Mutating a minibinder against DMP19

The target is a DNA mimic protein DMP19 C-terminal domain-containing protein from Pseudomonadota, possibly just one domain of it.

Target sequence: MKGAGWTLDALSDEDQQLVALWRMEADINNGGFMQFQCNWGDPTCQLALRALQAMGAMQTHAILAGMRGLLDRLEDDPAIEELADLYDALSEDEQQALEAFEDAYFERPEDLARLGLLHFGAERL

Starting binder sequence: MSKEKLREILIEEYEYARSGREGGGEPLMNAVYKTFFYEEIEKLEEKVREVAKKMGASEEEEEKVYERIKRNLEFLQALLAIVDSRR

Predicted starting complex, target first:
Amino acid sequence: MKGAGWTLDALSDEDQQLVALWRMEADINNGGFMQFQCNWGDPTCQLALRALQAMGAMQTHAILAGMRGLLDRLEDDPAIEELADLYDALSEDEQQALEAFEDAYFERPEDLARLGLLHFGAERL
Amino acid sequence: MSKEKLREILIEEYEYARSGREGGGEPLMNAVYKTFFYEEIEKLEEKVREVAKKMGASEEEEEKVYERIKRNLEFLQALLAIVDSRR
């Protein structure tokens, strides 16, 4: 799925990471991992993983990486073009694992706003 | 220039993310987003209560939606502060 990633090519890698973190948080809080993945695809997910690691959000990183791993089986499936296609392609066990990762995400193991300000802000180390 | 562009992207992405697929988001959350603007965060609790009452949502559902939207807006504000701190 092609999202708004076309506009990111002119941004630095750091600024692309900021946008990916925003896409991650906004979509997951609204419609979960499937909304995030369907709207933005794997390039944004990989940027978000890199950003989470860079700012030290390692529990959130592990959760997102776990979710992404559930999609490995579907990576090259040309039939997956929409949110409904992606969710329907998951087995019942994979859907249950997805829900568990979402539950963990919503436990909020790290303060992402604070870590983001510390790492990406003007007064960063 | 690129600072203003990045700021614009984050705000446009907010609008895109909250408009997601209607089947993917929670009904109360989507209803609040349809009538709420990110600049009015101090009015968020009132808006959520208003929409929740109209839809007959439980107090638990109202609290959940309020906390998720508030968290989103606080994160967006943190990102905008990062951007604004750029020269």

Every structure and outcome here is a computer prediction, with nothing measured in a lab.

Is the Y16W, R21E variant predicted to bind more strongly than the starting design? No, about as well. In the binder's first helix, Tyr16 lies against target Asn39 and Trp40, while the larger Trp16 lies against target Trp6 and Trp40. In the following loop, Glu21 gives up Arg21's faint contact with target Gln35. The starting design remains the reference, the best design so far, on which each step builds.

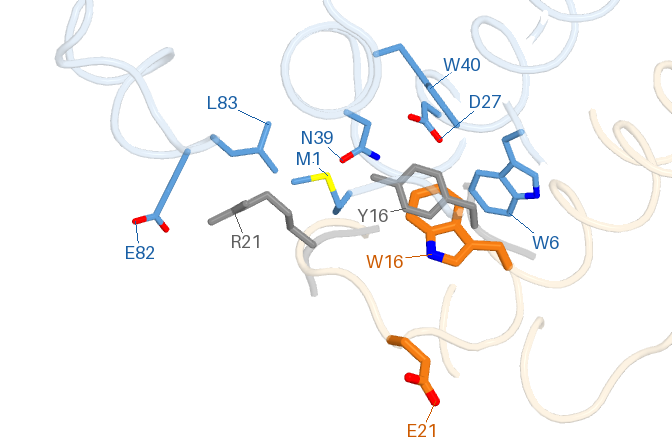
Y16W and R21E near target Trp6, Asn39 and Trp40, with old side chains gray, new ones orange and target residues blue. Only one of the repeated predictions is pictured each time, with dashes for its possible hydrogen bonds; the text follows the consensus of the predictions, so the two can differ.

Is the L10V, E13R, R86W variant expected to bind worse than the reference? Yes, worse. In helix 1, the shorter Val10 keeps target Trp22 but loses Val19, and Arg13 trades Glu13's salt bridge with target Arg23 for one with Asp27. Near the binder's end, Trp86 cannot replace Arg86's salt bridges to target Glu14 and Asp15. These losses plausibly outweigh the gains, and the mutations are dropped.

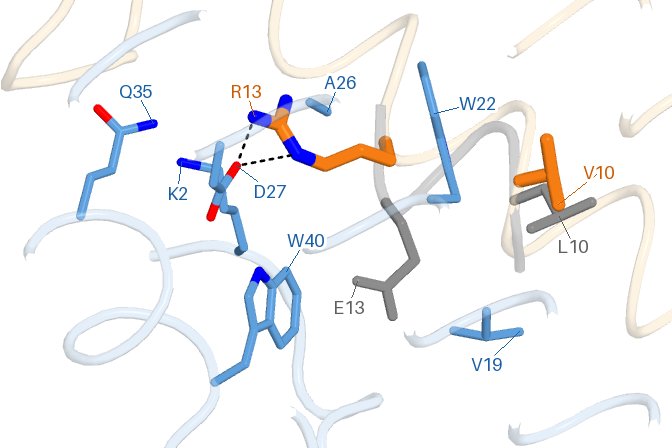
E13R and L10V with target Val19, Trp22, Ala26 and Asp27.

Are L6M, R21Q and R71N a predicted upgrade? No, more of a sidegrade. In helix 1, Met6 reaches beyond target Asp15 to Leu18 and Val19, though binder Ile9 and Leu10 lose Val19. Gln21 hydrogen-bonds to target Gln35 and Asn39. In helix 4, Asn71 sheds both a salt bridge with target Glu25 and a like-charge encounter with Arg108. The trades seem to cancel, and the reference stands.

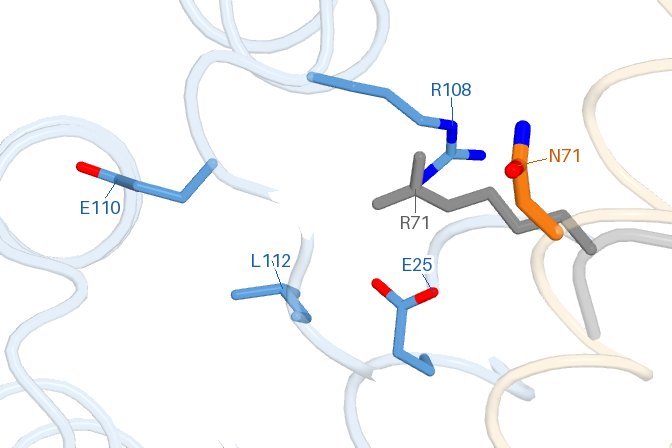
R71N beside target Glu25 and Arg108.

Is it true that E13D, R18N and L79K would impair modelled recognition of the target? True. Asp13 keeps the salt bridge to target Arg23, and Asn18 only grazes target Asn30. The likelier culprit is in helix 4, where Leu79 leans on target Trp22 but Lys79 puts a charge beside the hydrophobic Leu18 and Leu21. None is kept.

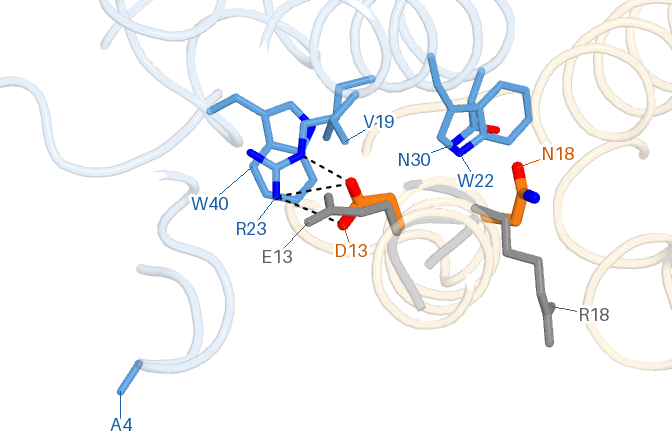
E13D and R18N with target Arg23, Asn30 and Trp40.

Do Y16W, A17L and R71A strengthen or weaken the predicted complex? They strengthen it greatly. Trp16 again meets target Trp6 and Trp40. Next door, Ala17 touches target Ala26, whereas the longer Leu17 reaches Asn30. Ala71 gives up the bridge to target Glu25 but removes a positive charge near Arg108. Since Y16W and another replacement of Arg71 each appear in neutral steps, Leu17 is a tempting explanation, but it is not tested alone. This variant becomes the reference.

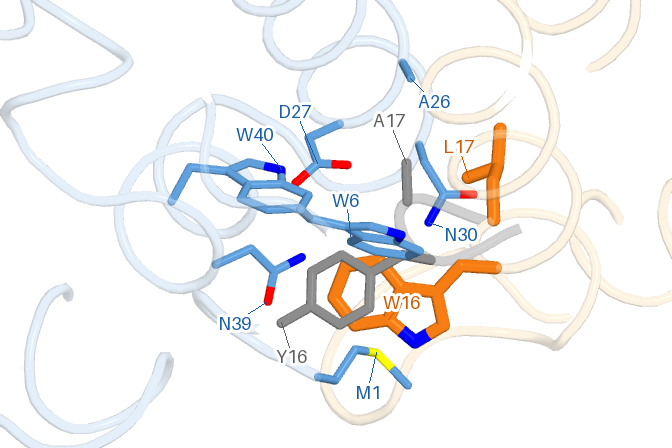
Y16W and A17L with target Trp6, Ala26, Asn30 and Trp40.

Which prediction fits E13L with Y33F: stronger binder, weaker binder or no change? A much weaker binder. The variant cannot be placed reliably on the target, so its contacts are unknown. Leucine cannot form Glu13's salt bridge with target Arg23, and Phe33 removes a hydroxyl from a helix 2 residue that only brushes target Asn30. Both are discarded.

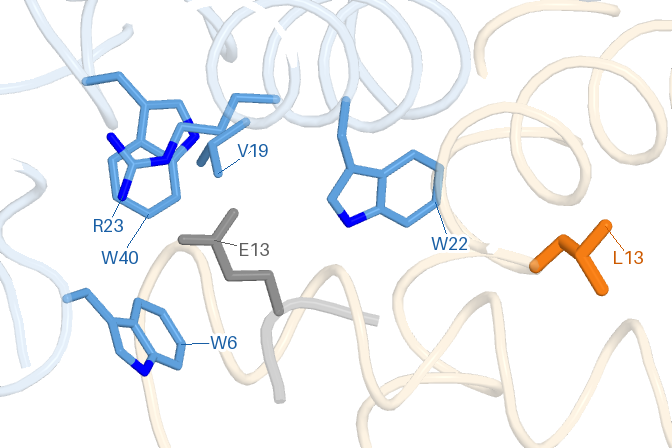
E13L, laid onto the earlier design's pose, with target Trp22, Arg23 and Trp40.

Is the E13L, W16P, G20A variant a stronger binder in the model? No, weaker. Leu13 rests against target Trp22, Arg23 and Trp40 without a salt bridge. Pro16 loses Trp16's contacts with target Trp6 and Trp40, and proline may also distort helix 1. Loop position 20 stays clear of the target. The reference is unchanged.

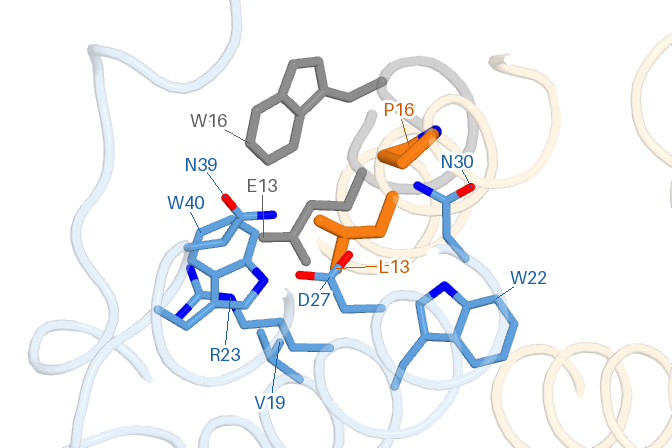
E13L and W16P with target Trp22, Arg23, Asn30 and Trp40.

Is the M1S, E22K, R49K variant predicted to bind worse than the reference? No, better. Positions 1 and 49 lie away from the target, and loop residue Lys22 merely skims target Asn39. Binder Asn72 gains a hydrogen bond to the backbone of target Ala26, but the contacts hardly explain the improvement. All three mutations carry forward.

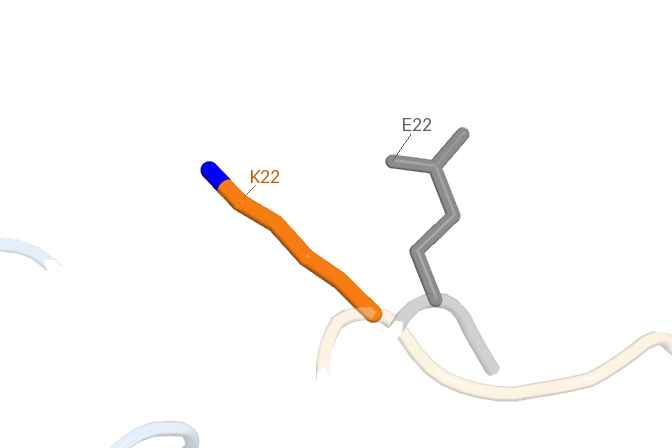
E22K, with no target residue close enough to draw.

Are M29A and E67Q an expected upgrade? No, a sidegrade. Shortening Met29 in helix 2 removes its contact with target Asn30, and position 67 in helix 4 scarcely reaches target Arg108 with either side chain. Neither contact looks essential, and the reference stays.

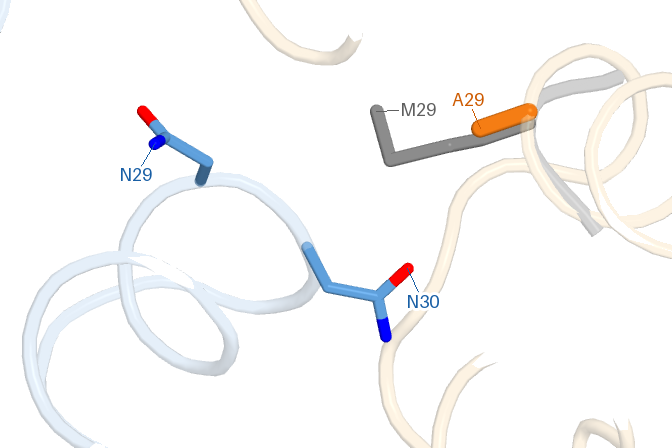
M29A beside target Asn29 and Asn30.

Would K5F, R21T and L79W impair predicted recognition? No, it holds steady. In helix 1, Phe5 adds target Trp6 to Lys5's contact with Leu11, while Thr21 stays out of reach. Trp79 leaves target Trp22 for Leu18, Leu21 and Gly116, hydrogen-bonding to Leu18's backbone. Losses elsewhere, including binder Arg86's bridge to target Glu14, may offset this. Nothing is carried forward.

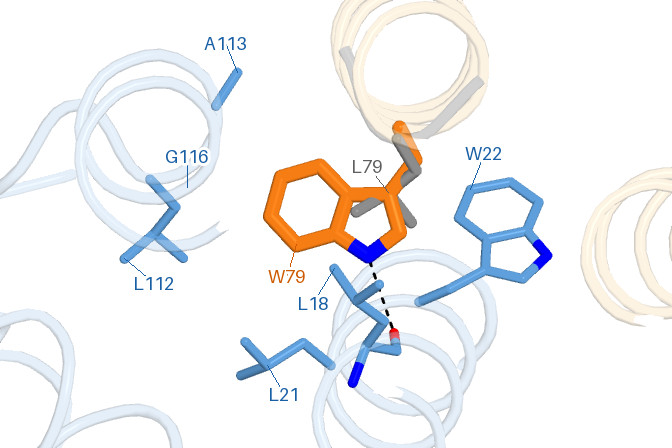
L79W with target Leu18, Leu21, Trp22 and Gly116.

Do K5N, E13A and L76R strengthen or weaken the modelled complex? They weaken it severely. Asn5 lets go of target Leu11, and Ala13 loses the bridge to target Arg23 and most of its packing. In helix 4, Arg76 still touches target Trp22, but brings a charge where leucine offers a hydrophobic surface. Any of these could contribute, and all are dropped.

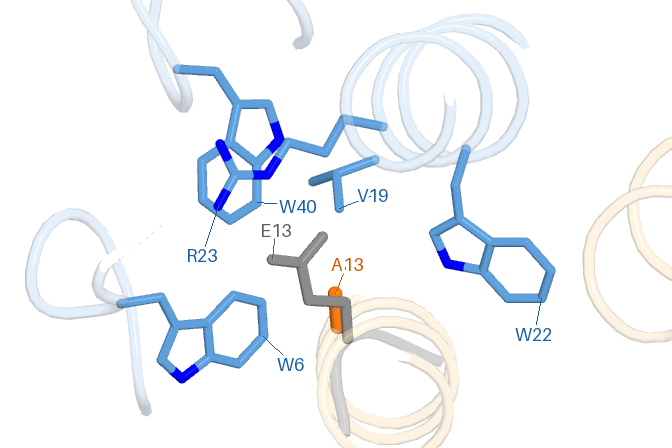
E13A with target Trp6, Trp22, Arg23 and Trp40.

Where do I9F and W16F fall in the predictions: stronger binder, weaker binder or no change? Weaker binder. In helix 1, Phe9 meets the same target residues as Ile9, namely Trp6, Leu11 and Val19. Phe16 abandons target Asn39 and Trp40 for Lys2. That shift may be the cost, though crowding by Phe9 is also possible. The reference holds.

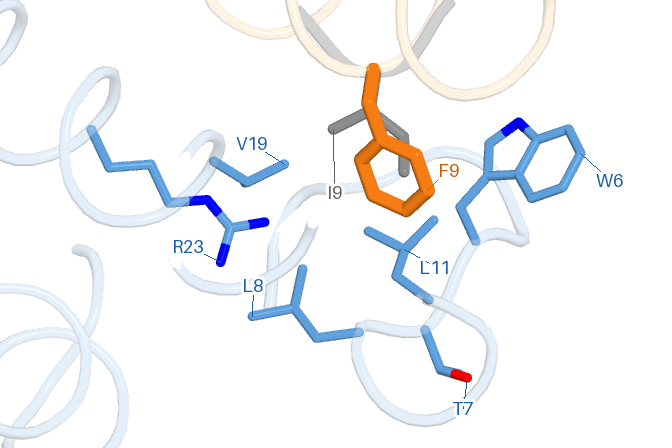
I9F with target Trp6, Leu11 and Val19.

Is the E13R, F36I variant expected to be a stronger binder? Yes, stronger. Arg13 exchanges the bridge to target Arg23 for one to Asp27 and lies against Trp22 and Trp40, aromatic rings that suit arginine's long, flat-tipped side chain. Binder Leu17 gains target Ala26, while Trp16 loses Asn39 and Trp40. Loop position 36 touches nothing on the target, so Arg13 is the likelier cause. Its poor showing in the second step may reflect its companions or the different background. This is the new reference.

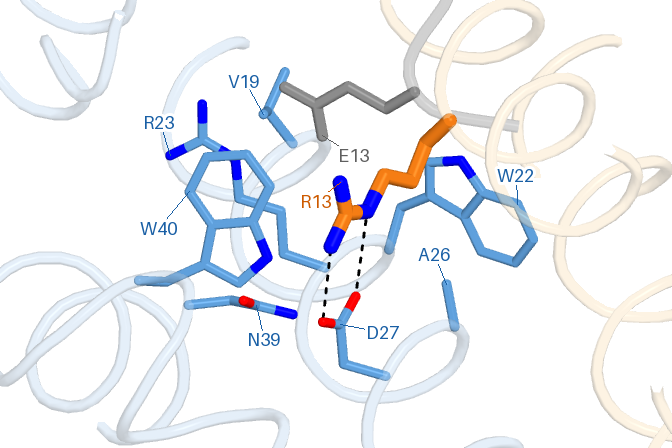
E13R with target Trp22, Arg23, Asp27 and Trp40.

Is the F75L, L76T, R86D variant worse at binding in the model? Yes, far worse. In helix 4, Phe75 nestles among target Leu21, Trp22, Glu25, Leu112 and Ala113, but Leu75 keeps only Glu25. Thr76 replaces packing against target Trp22 with a hydrogen bond, and the acidic Asp86 forfeits both bridges to target Glu14 and Asp15. Hydrophobic fit and charge pairing probably suffer together, and none is kept.

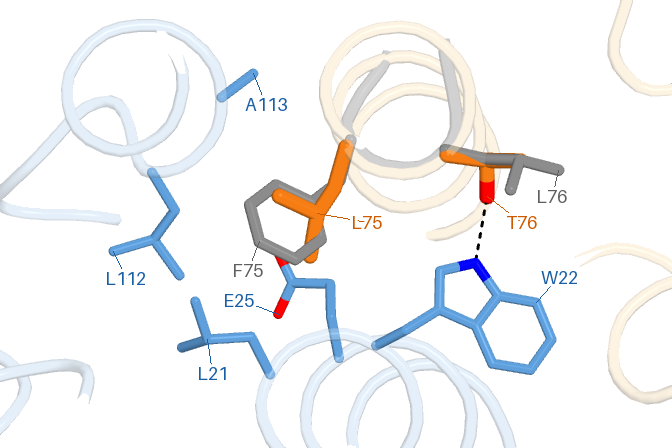
F75L and L76T with target Leu21, Trp22, Glu25, Leu112 and Ala113.

Do I9L and K22E make a predicted upgrade? No, another sidegrade. Leu9 touches target Val19 just as Ile9 does. Lys22 by now hydrogen-bonds to target Asn30, and Glu22 loses that contact at little apparent cost, which cautions against crediting Lys22 for the earlier gain. The reference is retained.

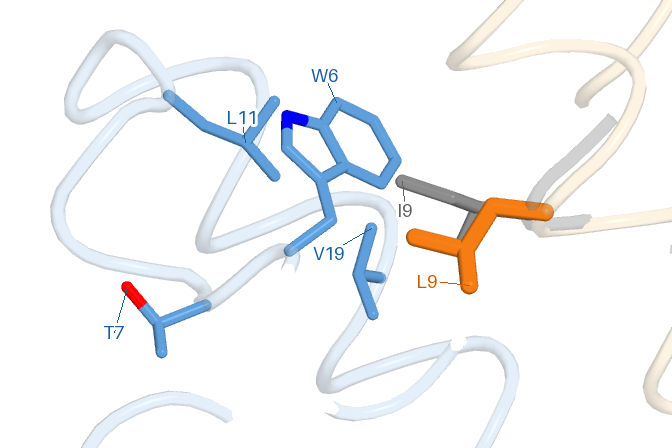
I9L with target Leu11 and Val19.

Is it true that G24Y, G25S and R68Q would impair computed recognition? Not true; it stays about level. In the loop, Tyr24 settles against target Gln35, and Ser25 hydrogen-bonds to target Asn30, as Gly25 does through its backbone. In helix 4, Gln68 keeps Arg68's contacts with target Asn29 and Phe106 and adds a hydrogen bond to Asn29's backbone. The additions bring no clear benefit and are not adopted.

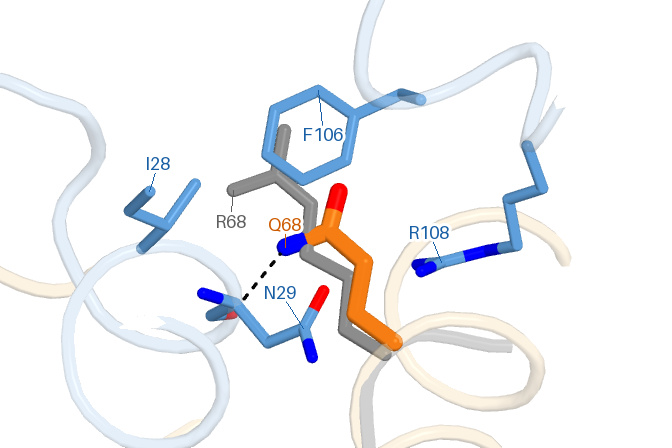
R68Q with target Asn29 and Phe106.

The best design overall comes from the E13R, F36I step and is predicted to bind far better than the start. It carries M1S, E13R, Y16W, A17L, E22K, F36I, R49K and R71A.

Final binder sequence: SSKEKLREILIERYEWLRSGRKGGGEPLMNAVYKTIFYEEIEKLEEKVKEVAKKMGASEEEEEKVYERIKANLEFLQALLAIVDSRR

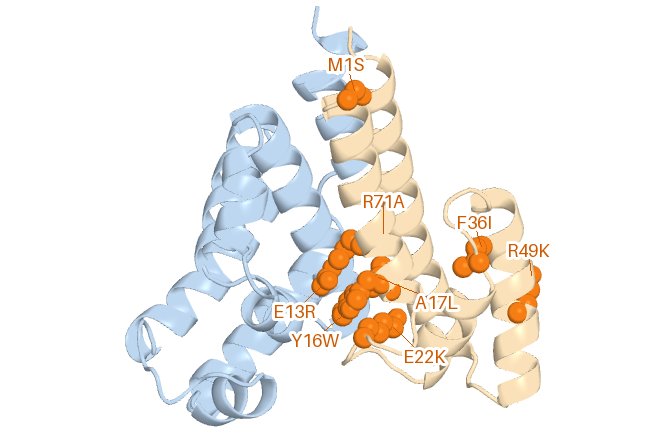
The final complex, with the target pale blue, the binder pale orange and the side chains changed from the start as orange spheres.

What does this target want from a binder? The predictions favor hydrophobic side chains from helices 1 and 4 around target Trp22: Leu10, Tyr14, Phe75, Leu76 and Leu79, with Phe75, Ala78 and Ile82 covering the target's Leu112 to Phe120 stretch. They favor Arg13 paired with target Asp27 and Arg86 with Glu14 and Asp15. Trp16, Leu17 and a small, neutral residue at 71 do well as a set, while positions 21, 24, 25, 29, 67 and 68 appear tolerant.

Although no mutation is tested alone, the predictions argue against shrinking Leu10 or Phe75, polar or charged residues at 76, lysine at 79, uncharged residues at 13, proline or phenylalanine at 16, and giving up the positive charge at 86.